The starting design is an antibody Fv that sits mainly on loops of lysozyme from Callosobruchus maculatus. All structures and outcomes here are computed, not measured.

Target: MAAPDKTAFRALAVYVMIAMVMSQEADQKCLGCICEAVSGCDTSSKCEGDKCGPYRISPAYWADAGKPTVNGESPDGATAYTNCVSDKSCAGSAVKAYMAKYKKDCNGDGVIDCDDFILIHLFGGDACTEHKLPGAVESRYEKCMKG

Starting design: VH: EVQLQESGPSLVKPSQTLSLTCSVTGDVEKILGLSWIRKFPGNKLEYMGYISDKDKTYYHPSLKSRISITRDTSKNQHYLQLSSVTTEDTATYYCANNGFKYWGEGTLVTVSA VL: DIVLTQSPATLSVTPGDSVSLSCRASQSVDKYLHWYQQKSHESPRLLIKYATTLESGIPSRFSGSGSGTDFTLSINSVETEDFGMYFCQQLSGRLRTFGGGTKLEIK

Numbering is sequential along each chain, and antibody residues are labelled heavy or light. The heavy chain covers target residues 107–110 and 129–132, with heavy Lys54, Lys56 and Lys101 forming salt bridges to acidic side chains. Light Tyr32 and Tyr50 rest against target Lys104, while light Arg96 pairs with target Asp105.

## Variant 1

With heavy Lys30 to Asn, light Tyr50 to Asp and light Gly93 to Tyr, the complex is predicted to weaken. Heavy Asn30 still touches target Glu130, light Asp50 trades packing for a salt bridge with target Lys104, and light Tyr93 reaches target Met20. However, target Glu130 loses heavy Tyr102 and now lies near the like-charged light Glu55, which may outweigh the gains.

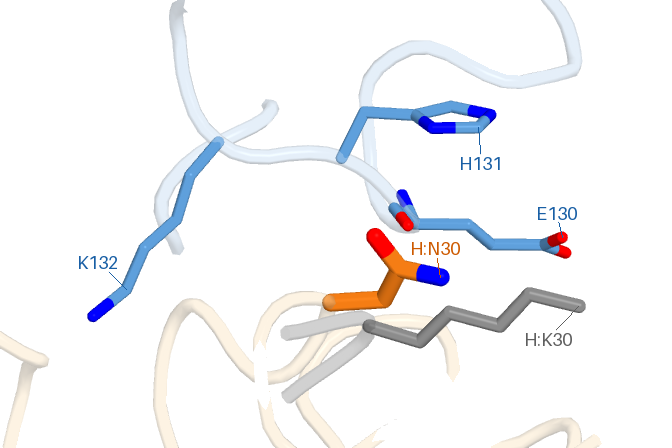
Heavy Lys30 to Asn near target Glu130, His131 and Lys132, with the old binder overlaid on the new pose (old side chain gray, new orange, target blue). These views use one predicted model apiece and draw its polar contacts as dashes; the description keeps to bonds found in a majority of the models.

## Variant 2

The variant with heavy Lys30 to Thr, light Lys31 to Thr and light Tyr32 to Asp shows greatly reduced predicted binding. Originally, both light residues hydrogen-bond to the target backbone, and the tyrosine lies against target Lys104 and Ile112. Losing that ring may matter, but the variant cannot be placed reliably enough to read its contacts.

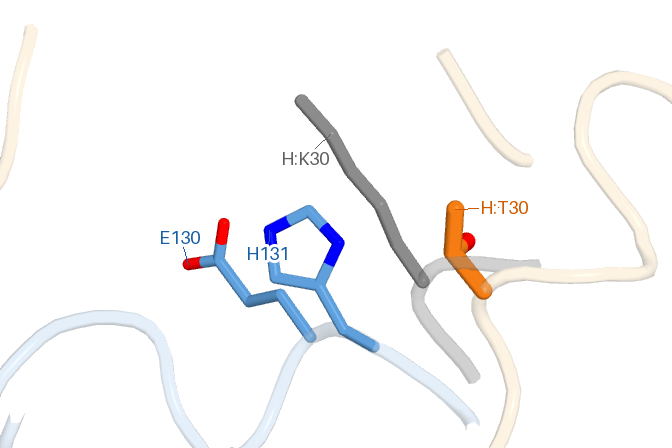
Heavy Lys30 to Thr near target Glu130 and His131.

## Variant 3

After heavy Tyr50 to Phe, predicted binding is on par with the starting design, which is retained. Removing the hydroxyl ends hydrogen bonds to the backbone of target Asp109 and Gly110, while the ring stays against Asp109. Those bonds may barely repay the cost of displacing water.

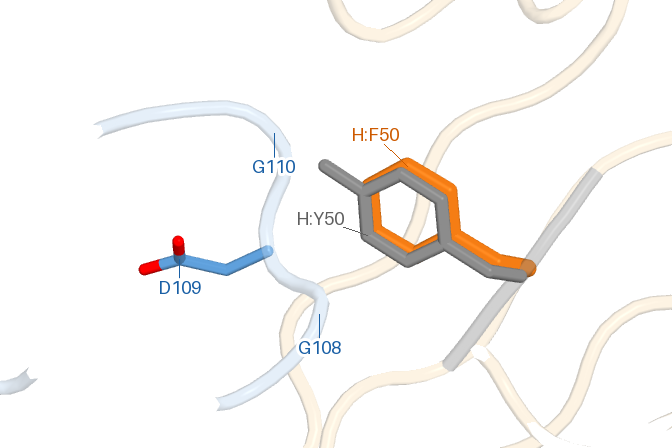
Heavy Tyr50 to Phe beside target Gly108, Asp109 and Gly110.

## Variant 4

Owing to heavy Tyr102 to Ser, light Tyr50 to Thr and light Arg96 to Gly, the modelled complex weakens sharply. The original side chains meet target Glu130, Lys104 and Asp105, respectively. Shortening all three probably removes too much support, though no dependable structure emerges to confirm it.

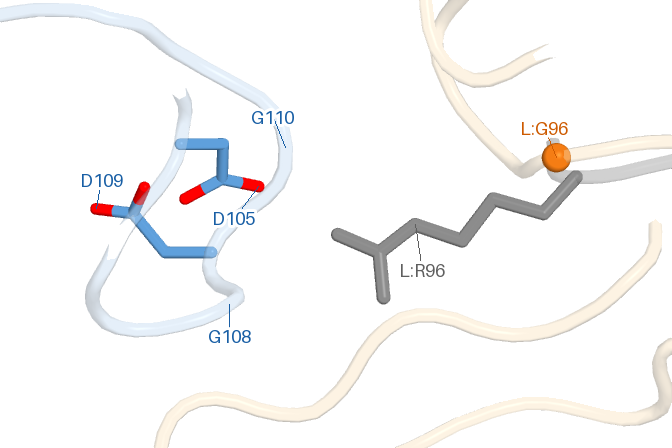
Light Arg96 to Gly, overlaid on the earlier pose, near target Asp105 and Gly108.

## Variant 5

The variant combining heavy Lys30 to Arg, heavy Tyr50 to Phe and heavy Lys101 to Arg shows improved predicted binding. Heavy Arg30 adds a salt bridge to target Glu130, heavy Arg101 preserves another, and heavy Phe50 covers target residues 108–110. Arginine's broad charged group suits a carboxylate, so the extra bridge is a plausible contributor. All three mutations carry forward.

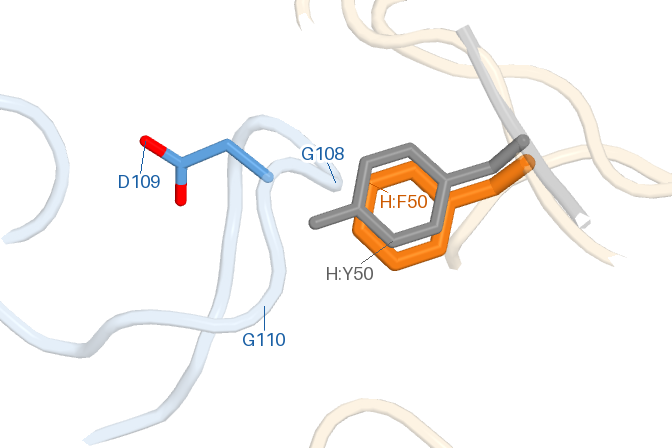
Heavy Tyr50 to Phe with target Gly108, Asp109 and Gly110.

## Variant 6

After light Tyr50 to Trp, predicted binding is better than that of the best design so far. The larger ring keeps its contact with target Lys104 and extends to target Thr129, probably burying more surface. Contacts also shift elsewhere, with heavy Arg30 gaining a hydrogen bond to the backbone of target Glu130. The tryptophan is kept.

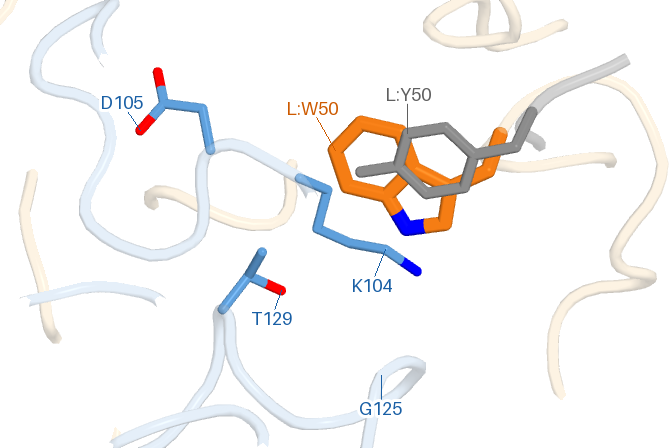
Light Tyr50 to Trp near target Lys104 and Thr129.

## Variant 7

With light Lys31 to Thr, light Tyr32 to Gln and light Trp50 to Tyr, the complex is expected to weaken greatly. Both backbone hydrogen bonds to target Lys101 and Lys103 disappear, light Gln32 only grazes Lys103, and light Tyr50 falls short of target Thr129. This patch appears to need broad aromatic cover.

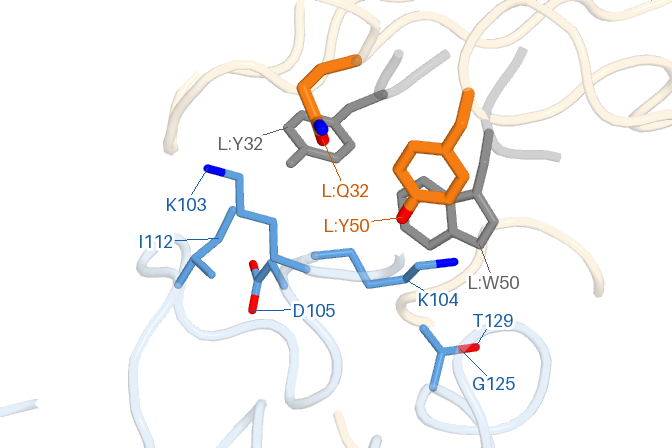
Light Trp50 to Tyr and Tyr32 to Gln near target Lys103, Lys104, Ile112 and Thr129.

## Variant 8

The heavy Asp53 to Tyr variant shows reduced predicted binding. The aspartate only brushes target Lys132, whereas the tyrosine settles against target Asn107. Heavy Glu29 gains a salt bridge to target Lys132, but heavy Lys54 loses its bridge to target Glu138 and heavy Arg30 loses its backbone hydrogen bond. In this setting, accommodating the ring seems to cost more than it returns.

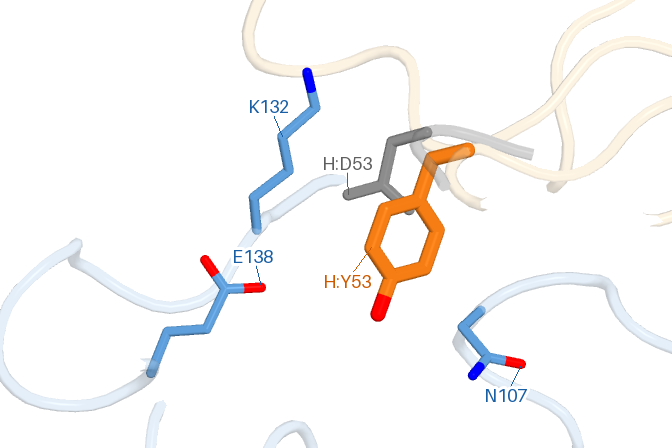
Heavy Asp53 to Tyr near target Asn107, Lys132 and Glu138.

## Variant 9

After heavy Leu34 to Tyr, heavy Asp53 to Tyr and light Arg96 to Lys, computed binding surpasses that of the best design so far. Heavy Tyr53 now lies against target Lys132 and hydrogen-bonds to target Glu138. Light Lys96 keeps the bridge to target Asp105 and bonds to the backbone of target Gly108.

Heavy position 34 makes no lasting target contact before or after, so any effect is presumably indirect. The accompanying mutations may let heavy Tyr53 sit more favorably than it does alone. All three carry forward.

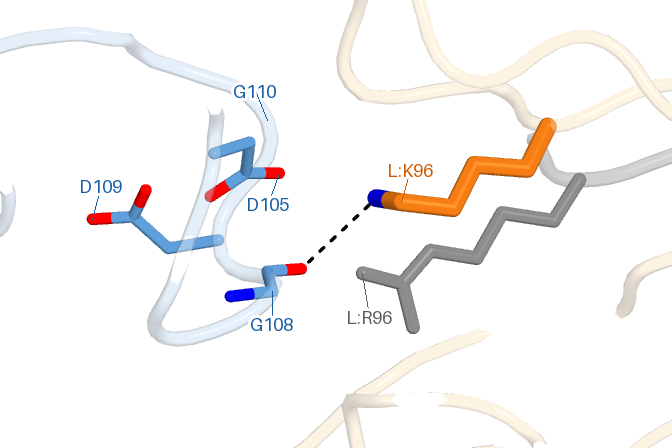
Light Arg96 to Lys near target Asp105 and Gly108.

## Variant 10

With heavy Arg101 to Lys, the modelled complex holds about as well as before. Lysine gives up packing against target Glu130 but keeps the salt bridge, suggesting that charge matters more than shape here. The arginine stays.

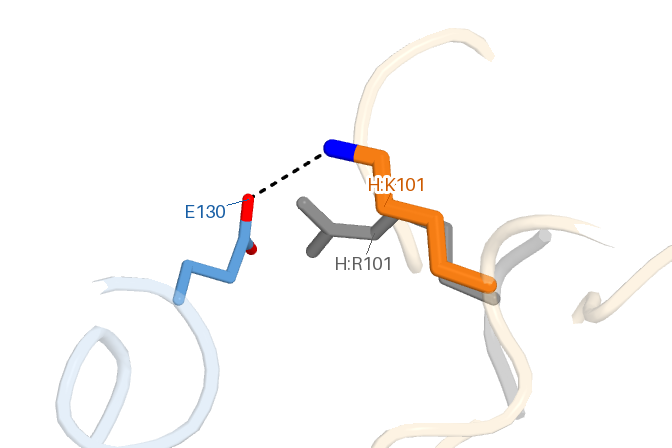
Heavy Arg101 to Lys beside target Glu130.

## Variant 11

The light Arg94 to Leu variant shows weaker predicted binding. Both side chains rest on target Gly110, so the contacts do not explain the drop. One possibility is lost long-range attraction to nearby target Asp109.

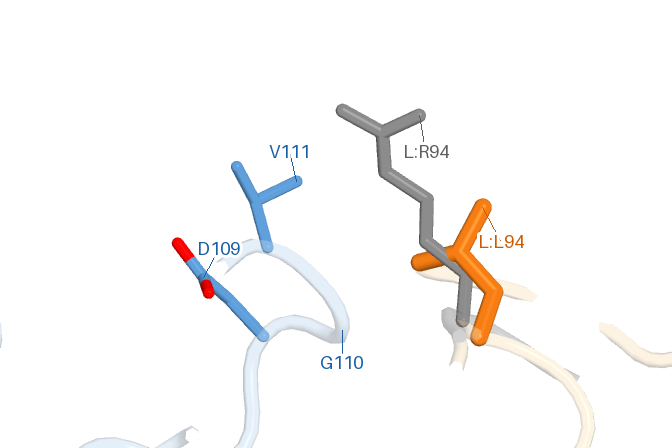
Light Arg94 to Leu near target Asp109, Gly110 and Val111.

## Variant 12

After light Tyr32 to Gly, light Ser92 to Ala and light Gly93 to Ser, predicted binding falls far below that of the best design so far. Glycine replaces neither the tyrosine's backbone hydrogen bond nor its packing against target Lys103, Lys104 and Ile112. The other two positions only skim target Gly110 beforehand, making the missing ring the likeliest cause, although it is not tested alone.

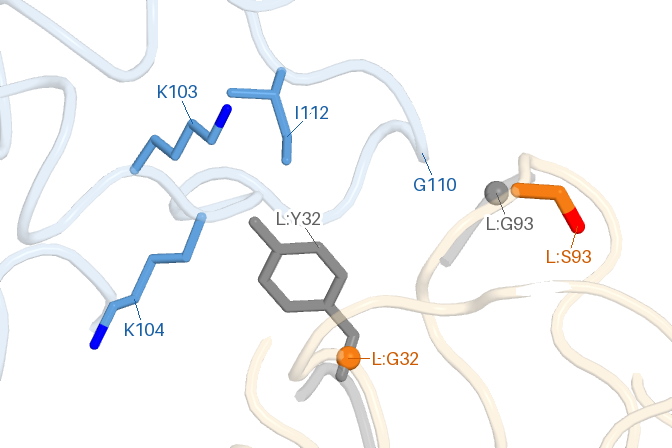
Light Tyr32 to Gly and Gly93 to Ser near target Lys103, Lys104, Gly110 and Ile112.

## Variant 13

Owing to heavy Lys54 to Tyr, heavy Tyr102 to Asp and light Lys96 to Arg, the modelled complex weakens greatly. Heavy position 54 exchanges salt bridges with target Glu138 and Glu142 for a hydrogen bond to Glu138. Heavy position 102 loses its faint contact with target Glu130, while light Arg96 preserves the lysine's interactions. Making the antibody more negative opposite these glutamates probably hurts.

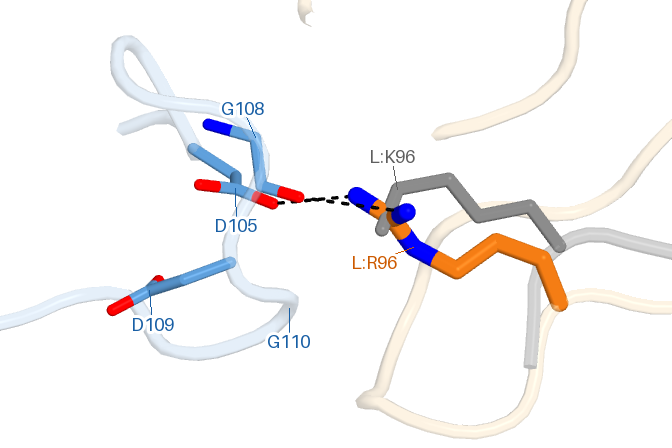
Light Lys96 to Arg near target Asp105 and Gly108.

## Variant 14

The variant with heavy Arg30 to Ile, heavy Leu32 to Asn and light Arg94 to Asn shows reduced computed binding. Heavy Ile30 and Asn32 hydrogen-bond to the target backbone, but give up a bridge to target Glu130 and leucine's broad packing. Light Asn94 scarcely reaches the target. The new polar contacts apparently cannot make up for the lost charge and nonpolar surface.

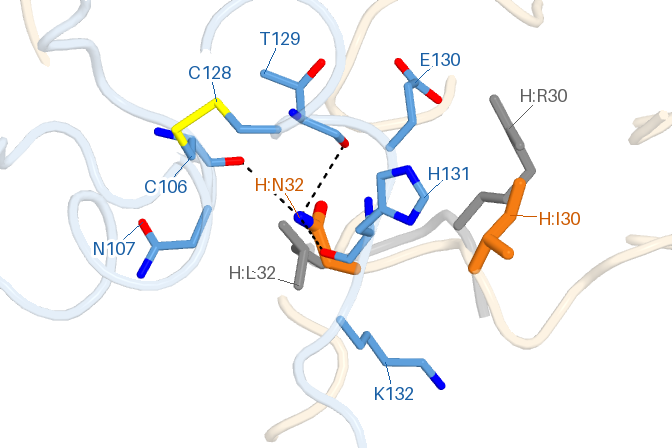
Heavy Leu32 to Asn and Arg30 to Ile near target Cys106, Thr129, Glu130 and His131.

## Variant 15

After light Arg94 to Lys, predicted binding roughly matches that of the best design so far, which keeps its arginine. Lysine touches target Gly110 just as arginine and leucine do. Since only leucine fares worse among these, positive charge looks like the useful feature.

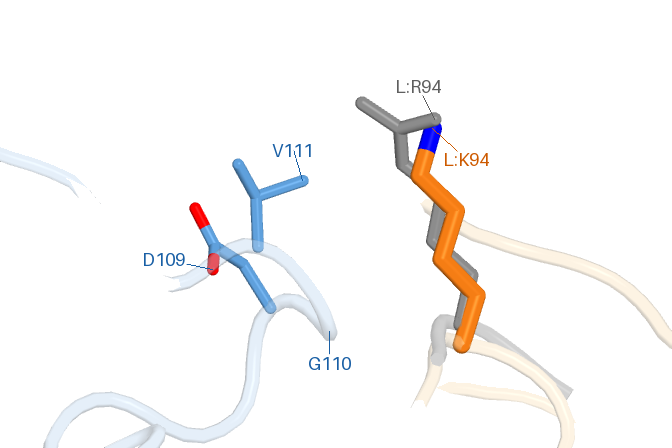
Light Arg94 to Lys near target Asp109, Gly110 and Val111.

## Variant 16

With heavy Arg30 to Lys, heavy Phe50 to Tyr and heavy Tyr53 to Phe, the complex is predicted to weaken. Heavy Lys30 lacks the bridge to target Glu130, heavy Phe53 cannot hydrogen-bond to target Glu138, and light Lys96 loses its bridge to target Asp105. A new bond from heavy Tyr50 to the backbone of target Asn107 seems insufficient compensation.

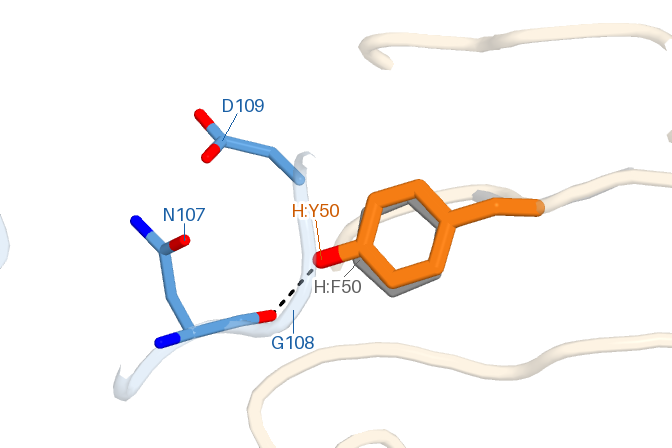
Heavy Phe50 to Tyr near target Asn107, Gly108 and Asp109.

## The resulting design

Variant 9 is the best overall, with far better predicted binding than the start and a confidently modelled interface. It carries heavy Arg30, Tyr34, Phe50, Tyr53 and Arg101, plus light Trp50 and Lys96.

Final design: VH: EVQLQESGPSLVKPSQTLSLTCSVTGDVERILGYSWIRKFPGNKLEYMGFISYKDKTYYHPSLKSRISITRDTSKNQHYLQLSSVTTEDTATYYCANNGFRYWGEGTLVTVSA VL: DIVLTQSPATLSVTPGDSVSLSCRASQSVDKYLHWYQQKSHESPRLLIKWATTLESGIPSRFSGSGSGTDFTLSINSVETEDFGMYFCQQLSGRLKTFGGGTKLEIK

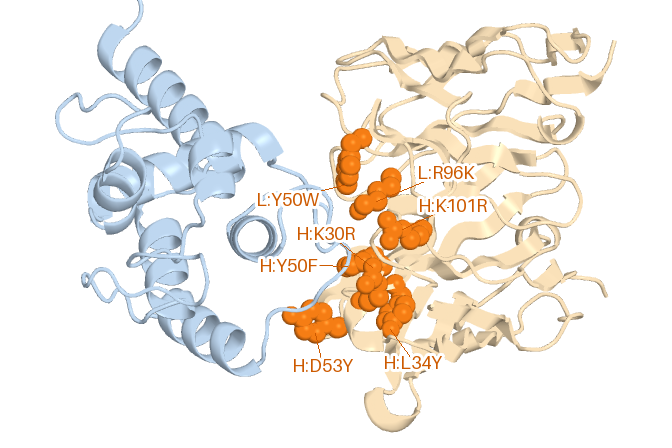
The final complex, with the target pale blue, the binder pale orange and side chains that differ from the start as orange spheres.

The predictions favor positive side chains facing the target's acids: heavy Arg30 and either arginine or lysine at heavy 101 for Glu130, heavy Lys54 for Glu138 and Glu142, heavy Lys56 for Asp109, and light Lys96 for Asp105. Light 94 also does best with arginine or lysine.

They also favor broad packing surfaces: light Tyr32 and Trp50 around target Lys104, heavy Leu32 against target Asn107 and His131, and phenylalanine or tyrosine at heavy 50. Heavy Tyr53 is favored only alongside its companion mutations. The predictions argue against shrinking the light-chain rings, adding acids near the target's glutamates, or trading salt bridges and packing for hydrogen bonds alone.